Swaps at the Interface of a Nanobody and a PqqD Family Chaperone

The target was a PqqD family chaperone of lasso peptide biosynthesis from Streptomyces, and the binder was a nanobody of 123 residues.

Target sequence: MSLVLSPGILTTGTGTDMILLDERRGRYWCLNTTATLTLRALLGGATPERAVLILIQRYPEISAQRAEHDVTALLESLCTARLVTQT

Starting binder sequence: QVQLVESGGGLVQAGGSLRLSCAASGATSSIPVMTWFRQAPGKEREFVAAVIIRSGSTTYLPSVKGRFTISRDNAKNTVYLQMSSLKPEDTAVYYCGGTKRSGSPFGAEPDYWGQGTQVTVSS

Numbering ran sequentially along each chain. The site examined here centred on the target's strand residues Y28, W29, C30 and L31, with M18 and I19 on a neighbouring strand. Helix residues L74, S77 and L78 added to a largely nonpolar surface, which the loop residues T12, G13, D17 and N32 bordered. D17 and E23 supplied negative charge. Every effect reported below rests on how a structure prediction model scored the interface, so structures and outcomes alike were computed, not measured. Each step was compared with the working design, the best found up to that point. The starting binder had no reliably modelled pose, so its contacts could not be read.

1. The first step made two swaps in CDR3, P105I and G107N. What the old proline and glycine touched was unknown. Swapping in P105I and G107N was predicted to leave an about equally good binder of the target, and the working design was kept. The new pose was also unreliable, so the contacts offered no explanation.

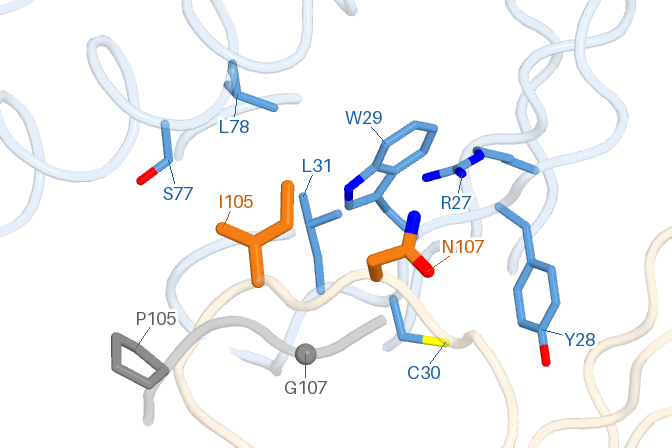
P105I and G107N in close-up, with the old side chains gray, the new ones orange and the target's residues blue, among them W29, L31 and L78; the old binder is laid onto the new pose. In every panel, a dashed line is a polar contact in that particular model; the discussion ignores those that don't recur across predictions.

2. The next step joined T35Y in CDR1 to E109D in CDR3. The old threonine and glutamate had no dependable contacts to report. The predicted affinity conferred by T35Y and E109D trailed that of the working design, which stayed in place. With no trustworthy pose for the pair, neither swap could be singled out.

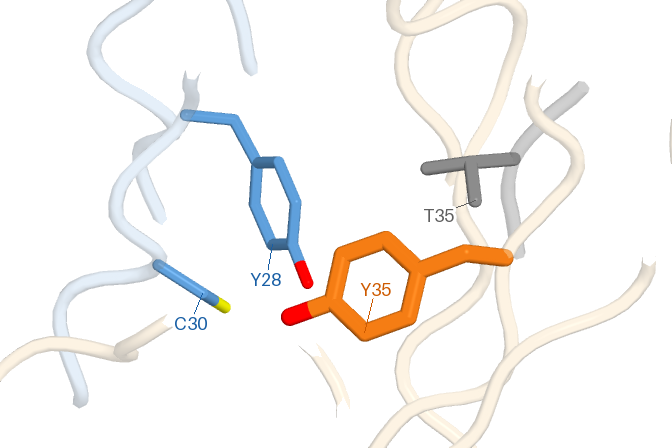
Close-up of T35Y beside the target's Y28 and C30.

3. P110F was then tried alone, replacing a proline near the end of CDR3 whose contacts were still unknown. The P110F variant showed poorer predicted binding and was not carried forward. Phenylalanine is larger and lacks proline's rigid ring, but without a reliable pose the cause stayed open.

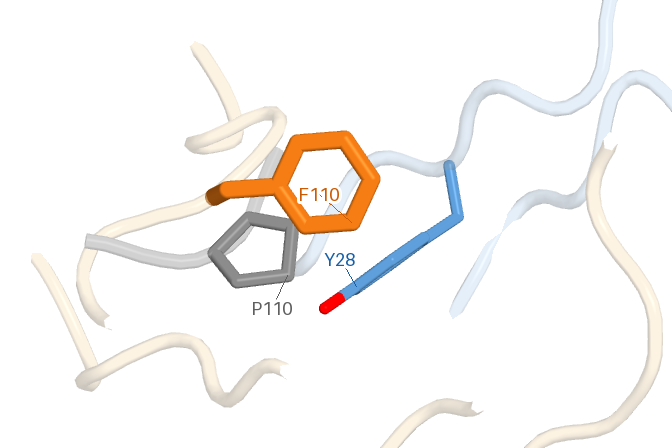
Close-up of P110F beside the target's Y28.

4. Two CDR3 swaps followed, F106L and A108S, again at positions with no readable contacts beforehand. The model suggested that F106L and A108S left affinity for the target higher than before, and the pair entered the working design. The pose became readable: L106 packed against the target's W29, L31, S77 and L78, and S108 lay against W29. A compact, greasy leucine probably suited this nonpolar patch, though the two swaps were not separated.

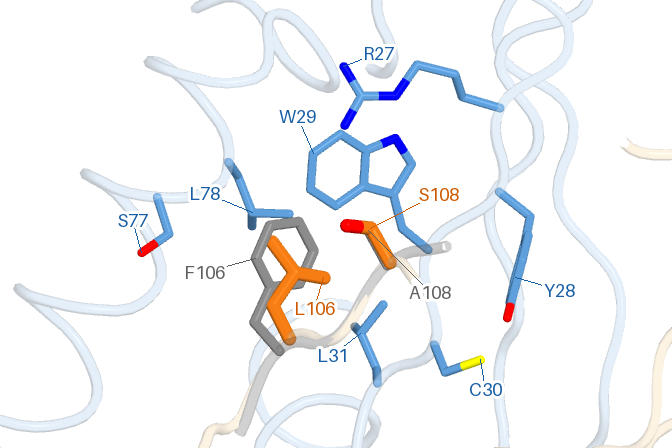
Close-up of F106L and A108S beside the target's W29, L31, S77 and L78.

5. In CDR2, I52Y was combined with S57L. I52 had packed against the target's D17 and I19, and S57 against G13. Swapping in I52Y and S57L was predicted to leave a weaker binder of the target, so the working design stood. The pose was no longer reliable. Both new side chains were bulkier, which may have crowded this edge, but the share of each was unknown.

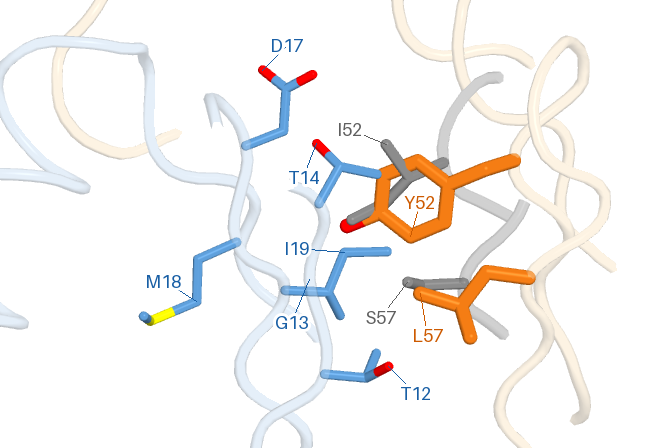
Close-up of I52Y and S57L beside the target's G13, D17 and I19.

6. R54L in CDR2 was paired with P110L in CDR3. R54 had made no lasting contact with the target, while P110 had packed against its Y28. The predicted affinity conferred by R54L and P110L trailed that of the working design by a wide margin, and both were dropped. No dependable pose remained. Loss of the proline's contact with Y28 may have contributed, but the pair could not be untangled.

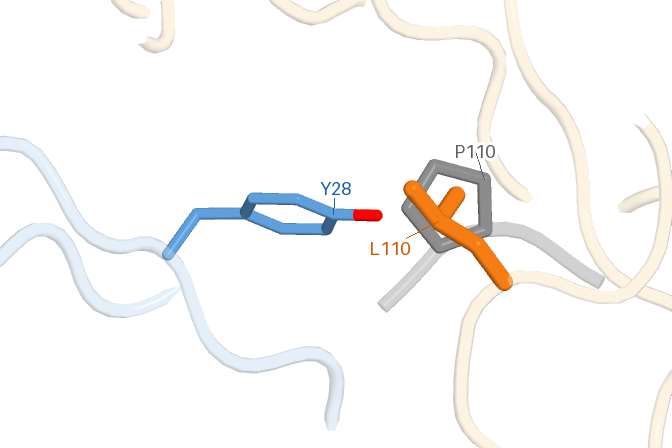
Close-up of P110L beside the target's Y28, with the variant laid onto the earlier design's pose.

7. S57A removed a hydroxyl from CDR2, where S57 had packed against the target's G13. The S57A variant showed about unchanged predicted binding, and the serine was retained. A57 made only slight contact with T12 and G13, while the binder's V33 now packed against I19. The serine's hydroxyl was apparently not essential here.

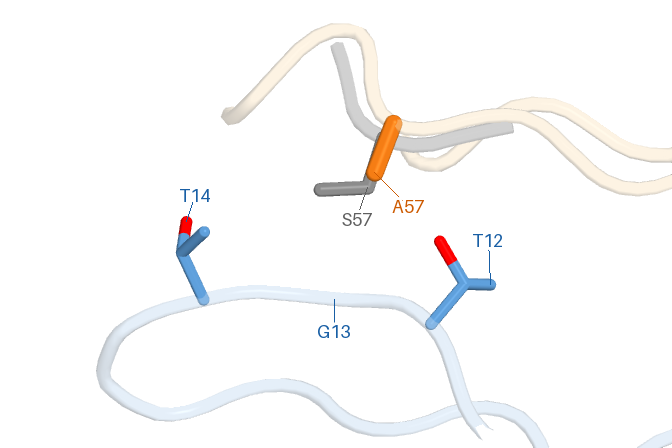
Close-up of S57A beside the target's T12, G13 and T14.

8. P32Y in CDR1 came together with T58A in CDR2. P32 had no lasting contact with the target, whereas T58 had made a hydrogen bond to T12 through its own backbone. The model suggested that P32Y and T58A left affinity for the target far higher than before, and both joined the working design. Y32 packed against the target's D17, C30, L31 and N32, and its side chain hydrogen-bonded to the backbone of N32. A58 merely grazed T12. Elsewhere, the binder's R101 formed a salt bridge with D17, while P110 lost its contact with Y28. Tyrosine's ring and hydroxyl probably both helped, although T58A was never tested apart.

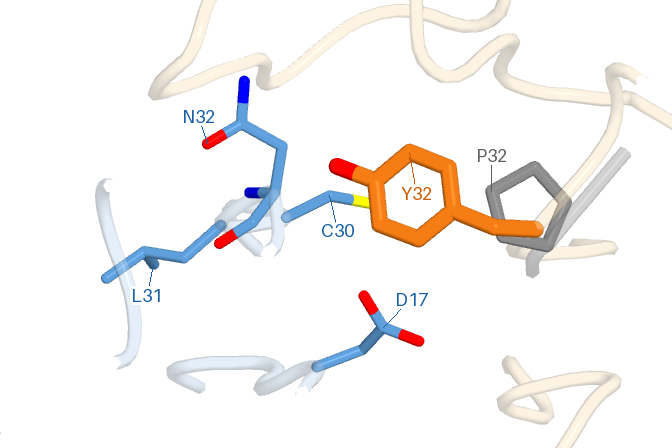
Close-up of P32Y beside the target's D17, C30, L31 and N32.

9. I52L and A58P were tried in CDR2. I52 had packed against the target's D17, M18 and I19, and A58 had grazed T12. Swapping in I52L and A58P was predicted to leave an about equally good binder of the target, and neither was adopted. Both positions kept their contacts. Leucine and isoleucine are similar in size and greasiness, which fits the small effect.

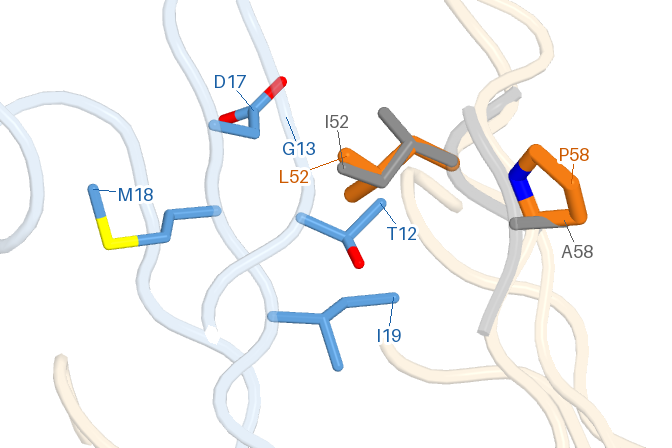
Close-up of I52L and A58P beside the target's T12, D17, M18 and I19.

10. In CDR1, Y32L was combined with T35I. Y32 had the contacts gained in step 8, and T35 had packed against the target's Y28. The predicted affinity conferred by Y32L and T35I trailed that of the working design by a wide margin, and the working design was unchanged. L32 only brushed D17, whereas I35 still packed against Y28. Leucine has neither an aromatic ring nor a hydroxyl, a likely reason for the loss at position 32.

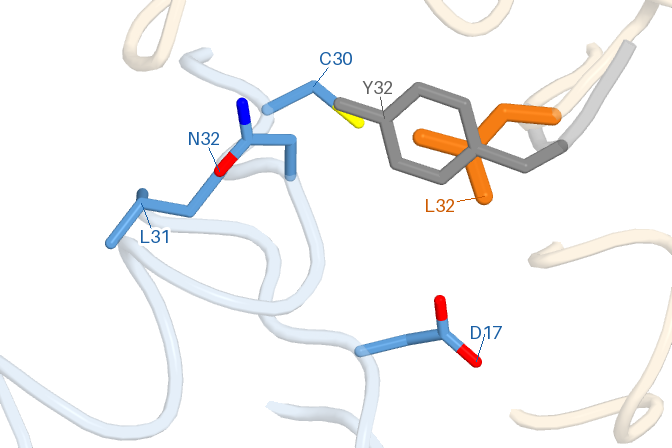
Close-up of Y32L beside the target's D17, C30, L31 and N32.

11. I52F was joined to G103D in CDR3. I52 had packed against the target's D17, M18 and I19, while G103 had lightly touched N32. The I52F and G103D variant showed far poorer predicted binding and was set aside. F52 reached more of the target, adding T12, G13 and T14, and D103 gained a hydrogen bond from its backbone to N32. Yet the binder's Y32 lost its contacts with L31 and N32. The larger ring may have disturbed the neighbouring fit, though G103D clouds that reading.

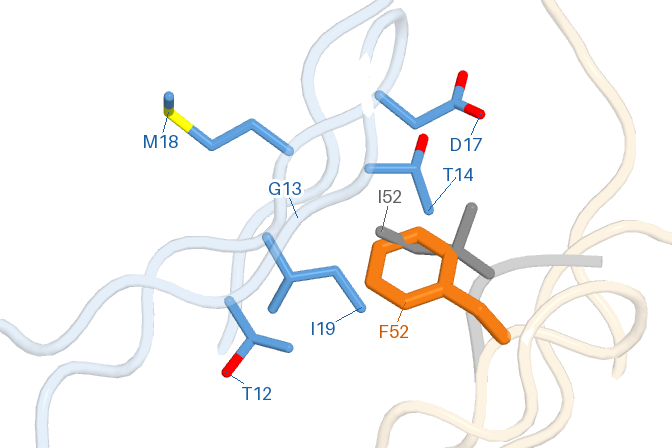
Close-up of I52F beside the target's T12, G13, T14, D17, M18 and I19.

12. Two CDR3 swaps, R101K and L106Y, came next. R101 had formed a salt bridge with the target's D17 and a hydrogen bond to T33; L106 had packed against W29, L31, S77, L78 and L83. The model suggested that R101K and L106Y left affinity for the target lower than before, and the working design was kept. K101 made no lasting contact, and Y106 no longer packed against L78 or L83. Positive charge alone evidently did not preserve the salt bridge, and the bulkier, more polar tyrosine probably suited the greasy patch less well.

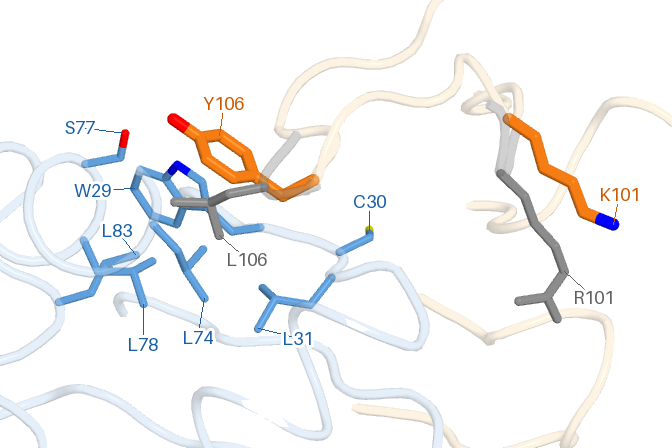
Close-up of L106Y and R101K beside the target's W29, L31, S77, L78 and L83.

13. V33Y changed a single CDR1 residue that had packed against the target's I19 and C30. Swapping in V33Y was predicted to leave a far weaker binder of the target, and the valine stayed. The variant had no reliable pose. Tyrosine is much larger than valine, so lack of room is a plausible cause.

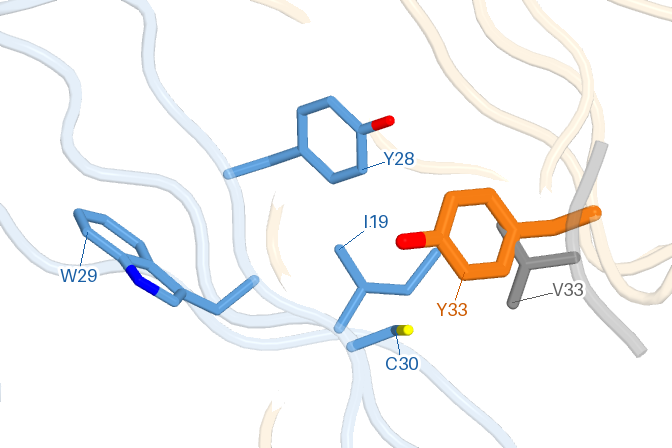
Close-up of V33Y beside the target's I19, Y28, W29 and C30.

14. Y32R in CDR1 was paired with S108Y in CDR3. Y32 had packed against the target's D17, C30, L31 and N32 and hydrogen-bonded to the backbone of N32; S108 had packed against W29. The predicted affinity conferred by Y32R and S108Y trailed that of the working design by a wide margin, and neither was kept. R32 formed a salt bridge with D17, but the binder's R101 lost its own. Y108 contacted R27 and W29. Two arginines probably competed for one acid, so the new charge added little.

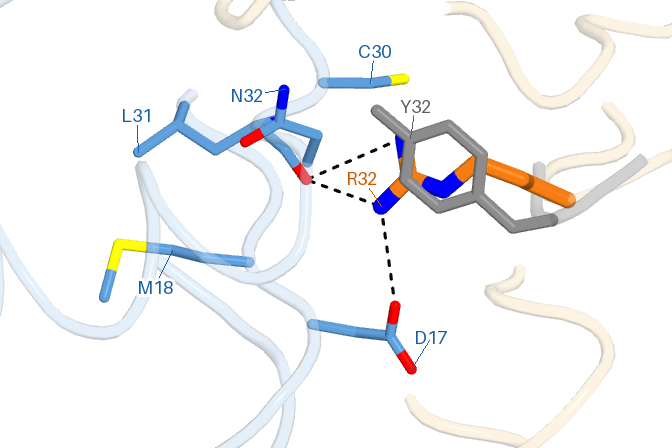
Close-up of Y32R beside the target's D17, C30, L31 and N32.

15. S57N in CDR2 accompanied P105T in CDR3. S57 had lightly touched the target's T12, G13 and T14, and P105 had shared a backbone-to-backbone hydrogen bond with N32. The S57N and P105T variant showed far poorer predicted binding, and the working design stood. N57 gained a side-chain hydrogen bond to the backbone of G13, but T105 lost the bond with N32 and kept only faint contacts. Y32 also lost its hold on L31 and N32. These losses may have outweighed the gain at N57.

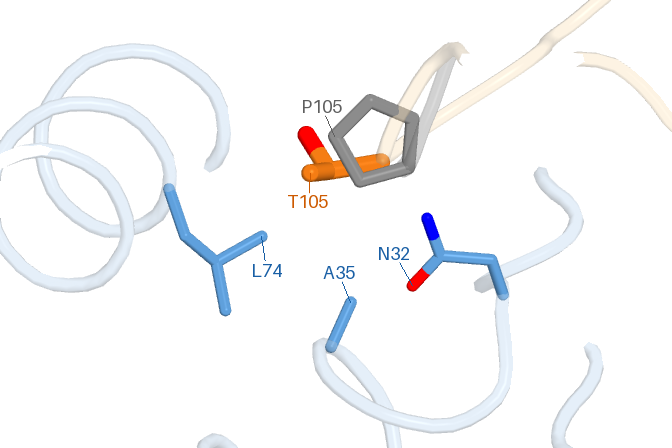
Close-up of P105T beside the target's N32, A35 and L74.

16. G107T was made alone in CDR3, where G107 had shared a backbone-to-backbone hydrogen bond with the target's C30. The model suggested that G107T left affinity for the target higher than before, and threonine entered the working design. T107 kept the same bond, and the binder's S108 gained a hydrogen bond to R27. Threonine is less flexible than glycine, which may have steadied the loop.

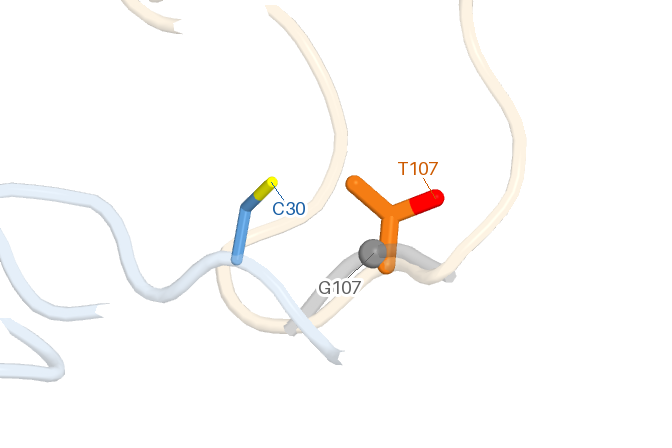
Close-up of G107T beside the target's C30.

17. S29F altered a CDR1 residue that had no lasting contact with the target. Swapping in S29F was predicted to leave a stronger binder of the target, and it was carried forward. F29 made no lasting contact either. Elsewhere, the binder's R54 gained a salt bridge with D17, Y32 a side-chain hydrogen bond to the backbone of M18, and S102 a backbone hydrogen bond to N32. Any benefit was therefore probably indirect; the contacts do not show how it arose.

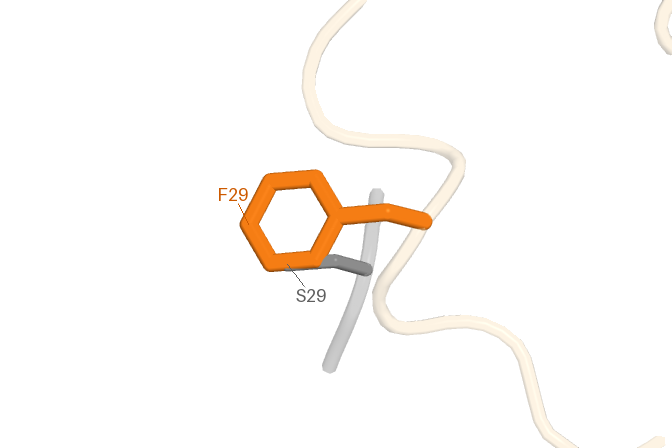
Close-up of S29F, with no target residue close enough to be drawn.

The working design after S29F was the overall best, predicted to bind far better than the starting binder. It carried S29F, P32Y, T58A, F106L, G107T and A108S.

Final binder sequence: QVQLVESGGGLVQAGGSLRLSCAASGATFSIYVMTWFRQAPGKEREFVAAVIIRSGSATYLPSVKGRFTISRDNAKNTVYLQMSSLKPEDTAVYYCGGTKRSGSPLTSEPDYWGQGTQVTVSS

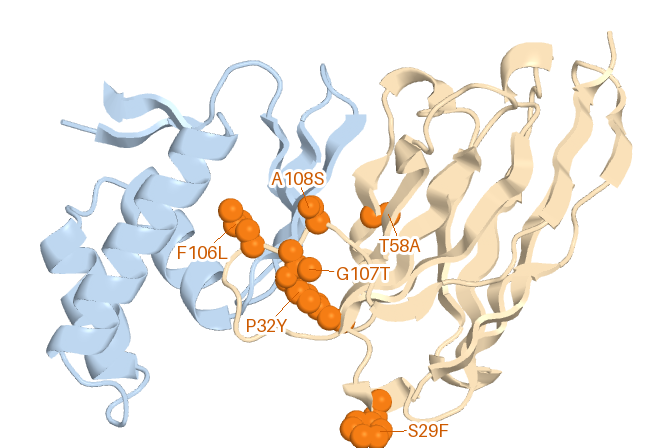
The whole final complex, with the target pale blue, the binder pale orange and the side chains that differ from the start shown as orange spheres.

Taken together, the predictions favored a binder that met the target's nonpolar strands with well-sized side chains and its acids with arginine or lysine. At position 32, tyrosine was preferred; leucine and arginine fared far worse, each alongside another swap. Position 33 wanted a small greasy residue such as valine, not tyrosine. Position 52 accepted isoleucine or leucine, while the aromatic swaps there fell short in mixed company. Position 106 favored leucine against W29, L31, S77 and L78, again with partners clouding the comparison.

R101 and R54 both paired with D17 in the final model, and the framework residue K65 paired with E23. R101 was best retained, as lysine lost the contact, but a further arginine at position 32 was best avoided. Along CDR3, backbone hydrogen bonds from residues 102 to 105 to N32, and from T107 to C30, argued for preserving the loop's shape. P105 was the cautious choice, though its evidence was mixed, and P110 was also best left alone. At position 57, serine or alanine sufficed. Finally, S29F showed that a swap away from the target can improve the prediction, without showing why.